Q: How can a minibinder grip a site that mixes exposed hydrophobic side chains with charges of both signs? The target is a fimbrial protein from Providencia stuartii, possibly one domain of it.

Target: MYYLTIPFGIGSYYDLGVTPTKSLYRFTRTSGILITFELKDCDTSLGTTVKASFSGSTNNEGLLRFAPGSEAKGAGIGLEYLDGRPISIDGKSNYSVQLVDGDMLIRLKAYVQGEREALANKSLVAGDFNAIMTYALSYE

Starting binder: GKLKVYNERIEYEIPPDNSKDKKAILKEIAEFLKKYVKEKYGIDEDVKSEYLMEGGYRGVIIFENLDVQADVFIDKDDEPIVHIDLMVIEE

The two are predicted to dock like this:
Amino acid sequence: MYYLTIPFGIGSYYDLGVTPTKSLYRFTRTSGILITFELKDCDTSLGTTVKASFSGSTNNEGLLRFAPGSEAKGAGIGLEYLDGRPISIDGKSNYSVQLVDGDMLIRLKAYVQGEREALANKSLVAGDFNAIMTYALSYE
Amino acid sequence: GKLKVYNERIEYEIPPDNSKDKKAILKEIAEFLKKYVKEKYGIDEDVKSEYLMEGGYRGVIIFENLDVQADVFIDKDDEPIVHIDLMVIEE
Repeated sequence: MYYLTIPFGIGSYYDLGVTPTKSLYRFTRTSGILITFELKDCDTSLGTTVKASFSGSTNNEGLLRFAPGSEAKGAGIGLEYLDGRPISIDGKSNYSVQLVDGDMLIRLKAYVQGEREALANKSLVAGDFNAIMTYALSYE
Repeated sequence: GKLKVYNERIEYEIPPDNSKDKKAILKEIAEFLKKYVKEKYGIDEDVKSEYLMEGGYRGVIIFENLDVQADVFIDKDDEPIVHIDLMVIEE
């Protein structure tokens, strides 16, 4: 069982399901799992666009590392738009969404990807993992 | 908002004679998925794009409204079966 935790003020939890190591060796990554987080009390009079940036502890491939205490090794977590384009986890992401008044959803996908060296050396370690990513919003 | 998300794994067999052109495989699967989602989910949308990701092992099929999308995992020439991870989002 694998969990992705994305703190959003109070914190939100997403279950990425089970990823067989065989799938990572064959295909490098999983398909993306839809994740959503809610923006509450939006006010379009302050601006009509929100930009989001995502940050966390990343490896040299830009994948979010599993948190300390995780059993799994040799893989990380990537983010992508619904259309499959990658989202960088570097604090500089340019994910943009048009605001509506009130509450709204931000939608993106998270996936598990084997690290190049672990895949080449066949050194993935299966086990439970979690990860923590922070996001920041700015109005325009 | 409340979303319904359907995730399916579809095993799709490619005829051996057509297994060598991965872009052609994606186009065939895109046509299959167009019919599949129409029959199963009542969604009558065109495919917006299909493209092969770097490395050649994963294709991506995106429908016009982004409510339907698929990852297509294409084995190197040892298996005729392609694995489709279909996602359908309903509001």

A: It must cover nonpolar surface without stranding charges. The structures and binding outcomes here are predictions, with no measurements behind them. Edits are to the binder, and each trial is compared with the template, the best design so far.

Q: Binder Arg58 lies against the like-charged target Arg29, and Gln69 hydrogen-bonds to target Lys109 and the Leu82 backbone. What does Arg58Glu + Gln69Met do?

A: Computed binding goes down. Glu58 forms a salt bridge with Arg29, while Met69 rests on Leu82 without hydrogen bonds. Turning repulsion into attraction apparently does not guarantee a gain.

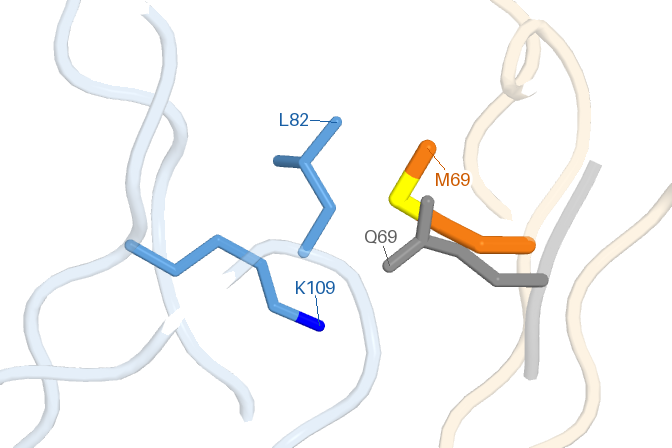
Gln69Met beside target Leu82 and Lys109, with the old side chain gray, the new orange and target residues blue. Only one of the repeated predictions is pictured each time, with dashes for its possible hydrogen bonds; the discussion ignores those that don't recur across predictions.

Q: Leu66 touches target Asp83, Gln69 bonds to Leu82 and Lys109, and Glu91 pairs with target Arg107. What about Leu66Phe + Gln69Arg + Glu91Gln?

A: This is a poorer predicted binder. Phe66 still touches Asp83. Arg69 reaches target Glu80 but approaches Arg29 and Lys109, and Gln91 only grazes Arg107. Crowded positive charges and the lost salt bridge may both cost.

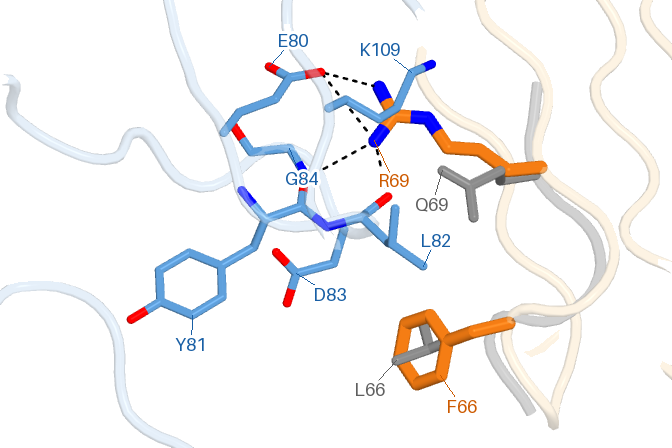
Gln69Arg and Leu66Phe near target Glu80, Leu82, Asp83 and Lys109.

Q: Arg58 contacts target Arg29, while Asp75 pairs with target Arg26 and touches Phe27. How does Arg58Lys + Asp75Phe fare?

A: Predicted affinity falls sharply. No reliable bound arrangement emerges, so contacts cannot explain why.

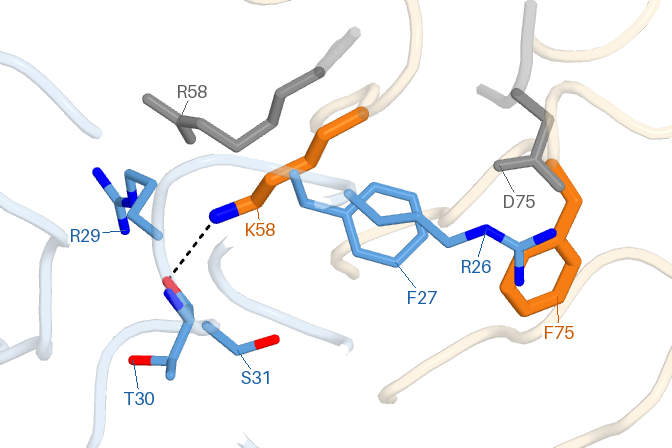
Asp75Phe and Arg58Lys with target Arg26, Phe27 and Arg29.

Q: Tyr51 bonds to the target's Asp83 backbone, Met53 has no consistent partner, and Gln69 bonds to Leu82 and Lys109. And Tyr51Asn + Met53Leu + Gln69Ile?

A: Computed binding goes up, making this the template. Asn51 keeps the backbone bond, Leu53 covers target Gly84, and Ile69 meets Leu82. Arg58 also gains a salt bridge to Glu80, though it nears Lys109. Nonpolar coverage and that bridge plausibly help.

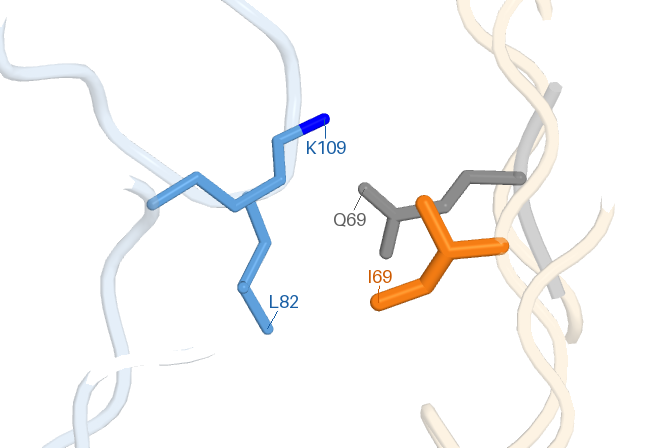
Gln69Ile beside target Leu82 and Lys109.

Q: Arg58 now pairs with target Glu80, and Phe73 lies on target Phe27 and Ser31. What follows from Arg58Gln + Phe73Tyr?

A: The pair is expected to reduce affinity greatly. Tyr73 adds hydrogen bonds to the target's Thr30 and Ser31 backbone, but Gln58 loses Glu80, and binder Met87 leaves target Ile33. The new bonds seem not to repay those losses.

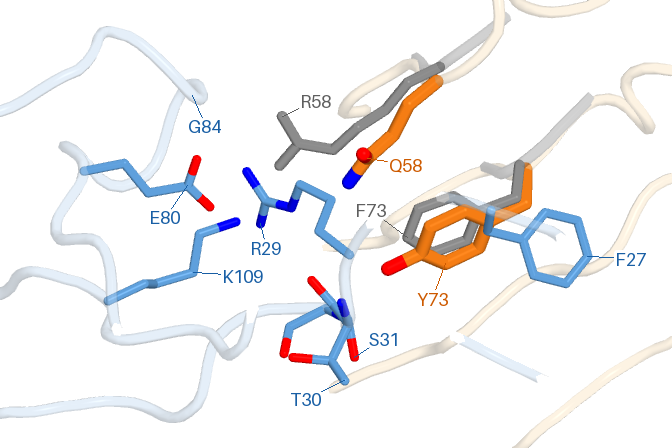
Phe73Tyr and Arg58Gln near target Phe27, Thr30, Ser31 and Glu80.

Q: Ile62 touches target Leu82 and Asp83, and Asp75 pairs with Arg26. What of Ile62Ala + Asp75Gln?

A: Predicted affinity holds about level, and the template stays. Ala62 still reaches Asp83, and Gln75 hydrogen-bonds to Arg26, perhaps standing in for the salt bridge.

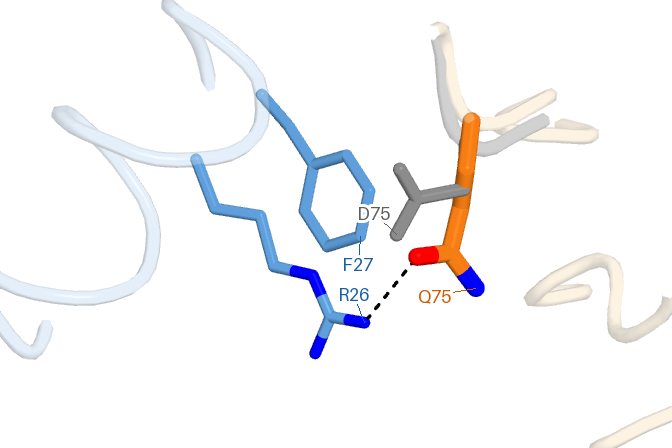
Asp75Gln beside target Arg26 and Phe27.

Q: Asp71 touches target Ser31 and pairs with Lys109 near Glu80, Phe73 covers Phe27, and Asp75 pairs with Arg26. What happens with Asp71Leu + Phe73His + Asp75Glu?

A: Computed binding goes down steeply. The complex is too uncertain for its contacts to reveal a cause.

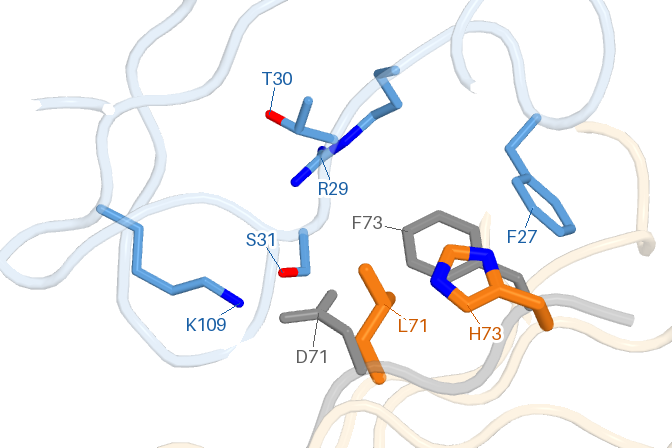
Asp71Leu and Phe73His near target Phe27, Ser31 and Lys109.

Q: Leu3 rests on target Leu105, and Val60 on Asp83. How about Leu3Ile + Val60Glu?

A: Predicted affinity falls. Ile3 keeps Leu105, but Glu60 sits near target Glu80, whose bridge with Arg58 disappears, and Leu53 leaves Gly84. The added negative charge probably disturbs this patch.

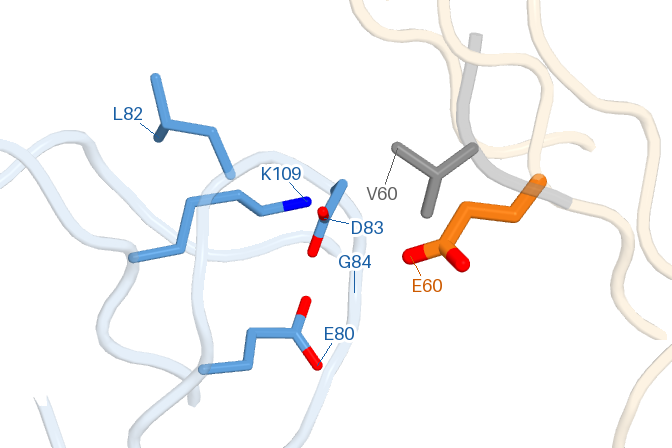
Val60Glu near target Glu80, Asp83 and Lys109.

Q: With Leu3 on target Leu105 and Glu91 paired with Arg107, what does Leu3Met + Glu91Arg give?

A: A poorer predicted binder. Met3 only brushes the target, and Arg91 faces Arg107 with a like charge. Looser packing and repulsion could both contribute.

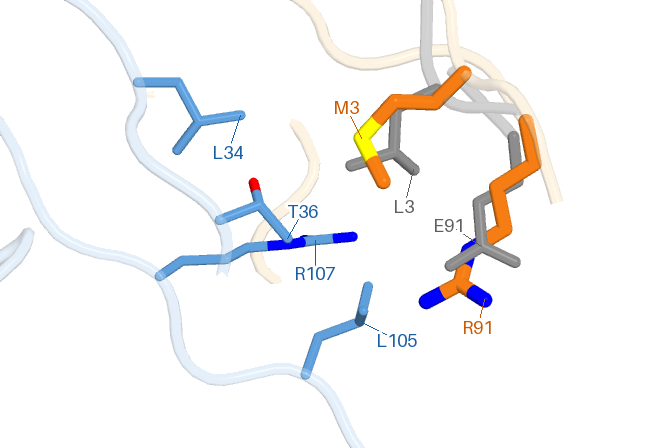
Leu3Met and Glu91Arg near target Leu34, Leu105 and Arg107.

Q: Arg58 contacts target Arg29 and Glu80, and Val60 touches Asp83. And Arg58Ala + Val60Ile?

A: These edits are expected to reduce affinity. Ile60 retains Asp83, but Ala58 has no lasting contact and Leu53 slips off Gly84. Small gains elsewhere apparently cannot replace the arginine's reach.

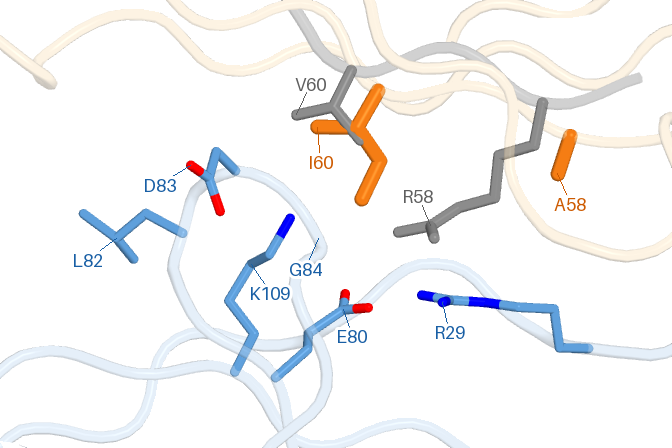
Val60Ile and Arg58Ala near target Arg29, Glu80 and Asp83.

Q: Glu54 grazes target Arg29, and Ile62 touches Leu82 and Asp83. What comes of Glu54Asp + Ile62Val?

A: Predicted affinity rises, and both edits enter the template. Asp54 still only grazes Arg29, and Val62 keeps just Asp83, so the contacts leave the gain unexplained.

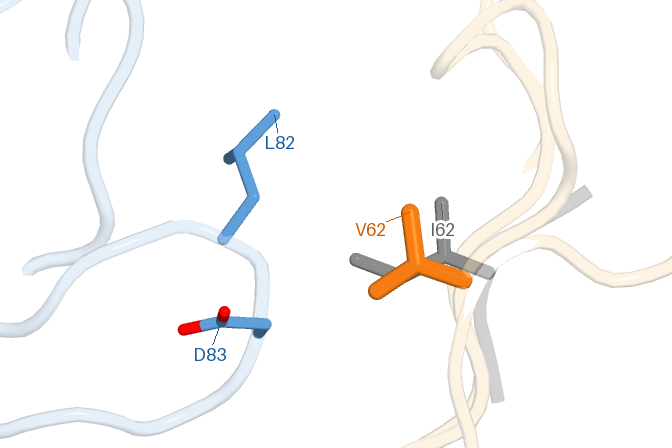
Ile62Val beside target Leu82 and Asp83.

Q: Ser49 skims target Asp83, Val60 rests on it, and binder His83 bonds to target Arg26 and touches Phe27. What about Ser49His + Val60Asn + His83Ala?

A: Computed binding hardly moves, so none is kept. His49 finds no partner, and Ala83 retains only Phe27. Asn60 bonds to the Leu82 backbone while Asn51 loses its backbone bond, so gains and losses may cancel.

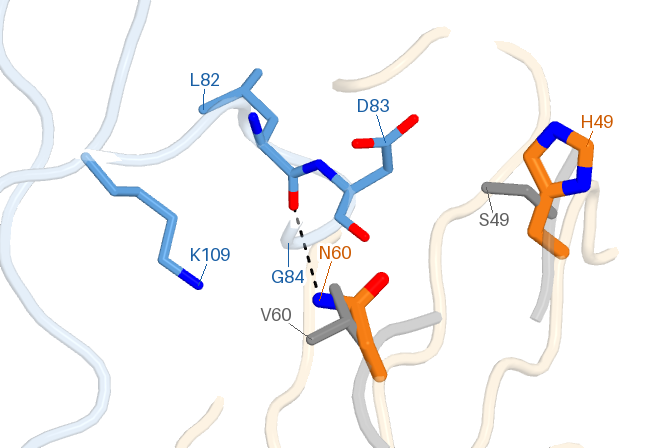
Val60Asn and Ser49His near target Leu82 and Asp83.

Q: Leu66 lightly touches target Leu82 and Arg107, and Phe73 covers Phe27 and Ser31. How does Leu66Val + Phe73Thr compare?

A: Computed binding goes down. Val66 remains marginal, and Thr73 keeps only Phe27. Binder Asp85 loses its bond to Ser31, and Glu91 its bridge to Arg107. The phenyl ring may help seat the whole interface.

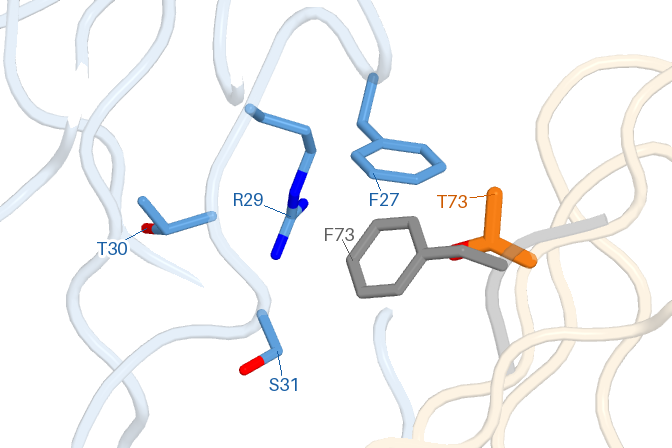
Phe73Thr near target Phe27 and Ser31.

Q: Ile69 meets target Leu82, Asp71 pairs with Lys109, and Glu79 has no regular contact. What does Ile69Val + Asp71Trp + Glu79Asp do?

A: It makes a much poorer predicted binder. Val69 and Asp79 scarcely reach the target. Trp71 lies against Arg29 and Ser31, and the bridges to Lys109 and Glu80 both vanish. A bulky ring likely disrupts this charge network.

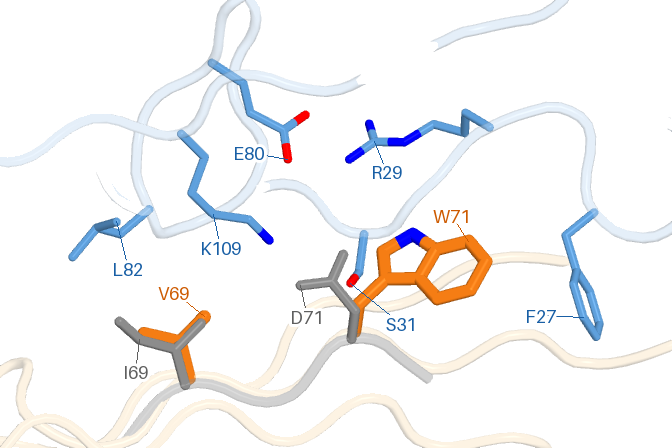
Asp71Trp and Ile69Val near target Arg29, Ser31, Leu82 and Lys109.

Q: Leu53 covers target Gly84, and binder His83 contacts Arg26 and Phe27. And Leu53Phe + His83Phe?

A: The pair is expected to enhance affinity and joins the template. Phe53 spans target Gly84 and Arg85, while Phe83 gives up a hydrogen bond but lies against Arg26 and Phe27. Flat rings plausibly suit exposed backbone and arginine side chains, though neither edit is tested alone.

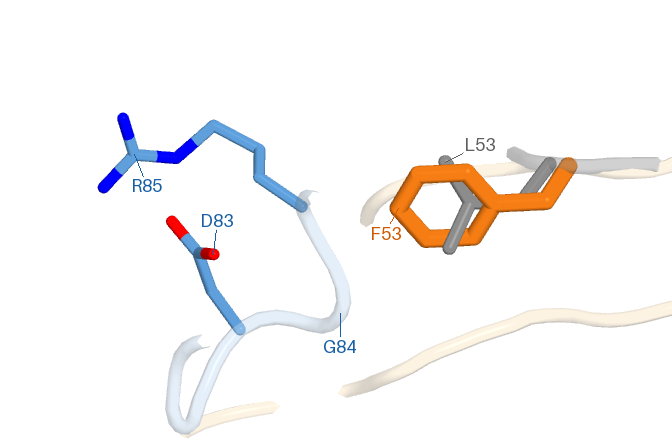
Leu53Phe near target Asp83, Gly84 and Arg85.

Q: Ile69 sits on target Leu82, and Phe73 on Phe27 and Ser31. What results from Ile69Arg + Phe73Ile?

A: Predicted affinity falls. Arg69 bonds to the target backbone and takes Glu80 from Arg58, again close to Arg29 and Lys109, while Ile73 loses Ser31. The arginines may be competing for one partner.

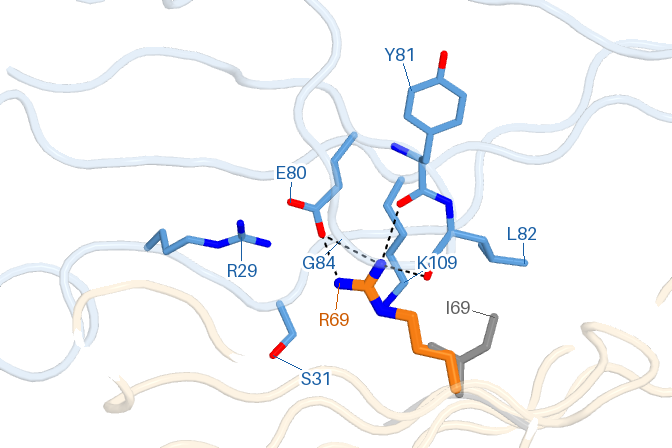
Ile69Arg near target Arg29, Glu80, Leu82 and Lys109.

Q: Arg58 pairs with target Glu80, Val60 touches Asp83 and Gly84, and Asp71 bonds to Lys109 and the Gly32 backbone. What of Arg58Glu + Val60Met + Asp71Tyr?

A: Computed binding goes down a long way. Met60 keeps its contacts, but Glu58 shifts to Phe27, Tyr71 meets Arg29 and Ser31, and Phe53 loses Gly84 and Arg85. Removing both salt bridges probably unsettles the fit.

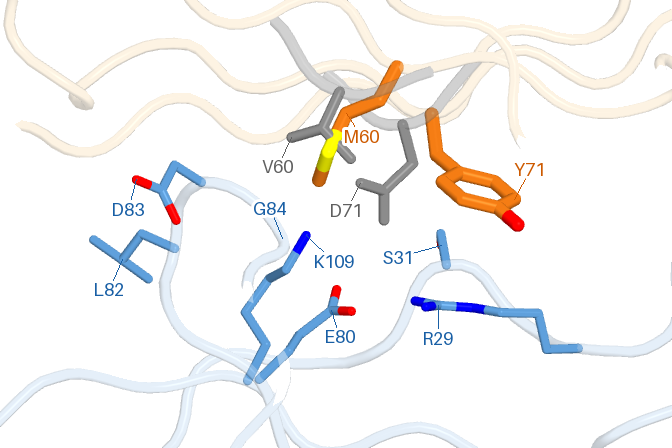
Asp71Tyr and Val60Met near target Arg29, Ser31, Asp83 and Lys109.

Q: Ile69 touches target Leu82, and Asp75 pairs with Arg26. How does Ile69Val + Asp75Gln fare?

A: Predicted affinity is essentially unchanged, and the template stands. Val69 keeps Leu82, while Gln75 hardly reaches Arg26, suggesting that this bridge is dispensable.

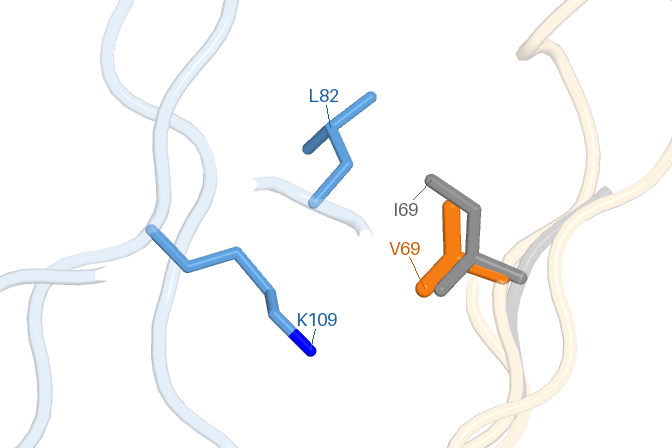
Ile69Val beside target Leu82 and Lys109.

Q: Which design is best overall?

A: The template carrying Tyr51Asn + Met53Phe + Glu54Asp + Ile62Val + Gln69Ile + His83Phe. It is a far better predicted binder than the start, with a confidently modelled interface.

Final binder: GKLKVYNERIEYEIPPDNSKDKKAILKEIAEFLKKYVKEKYGIDEDVKSENLFDGGYRGVIVFENLDVIADVFIDKDDEPIVFIDLMVIEE

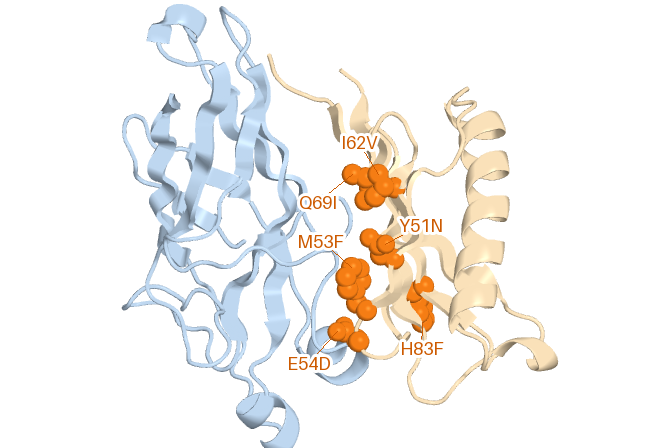
The final complex, target pale blue and binder pale orange, with side chains that differ from the start as orange spheres.

Q: What does this target want from a binder?

A: Edits always come in groups, so each preference is an inference. The predictions favor three salt bridges: binder Arg58 to target Glu80, Asp71 to Lys109, and Glu91 to Arg107. They favor phenylalanine at binder positions 73 and 83 over target Phe27, and at 53 over Gly84 and Arg85. Compact side chains suit binder positions 60, 62 and 69 along target Leu82 and Asp83, with Asn51 bonding to the backbone and Leu3 covering Leu105. Position 75 tolerates glutamine.

They disfavor replacing Arg58 or Phe73, bulky uncharged residues at 71, glutamate at 60, and arginine at 69 or 91.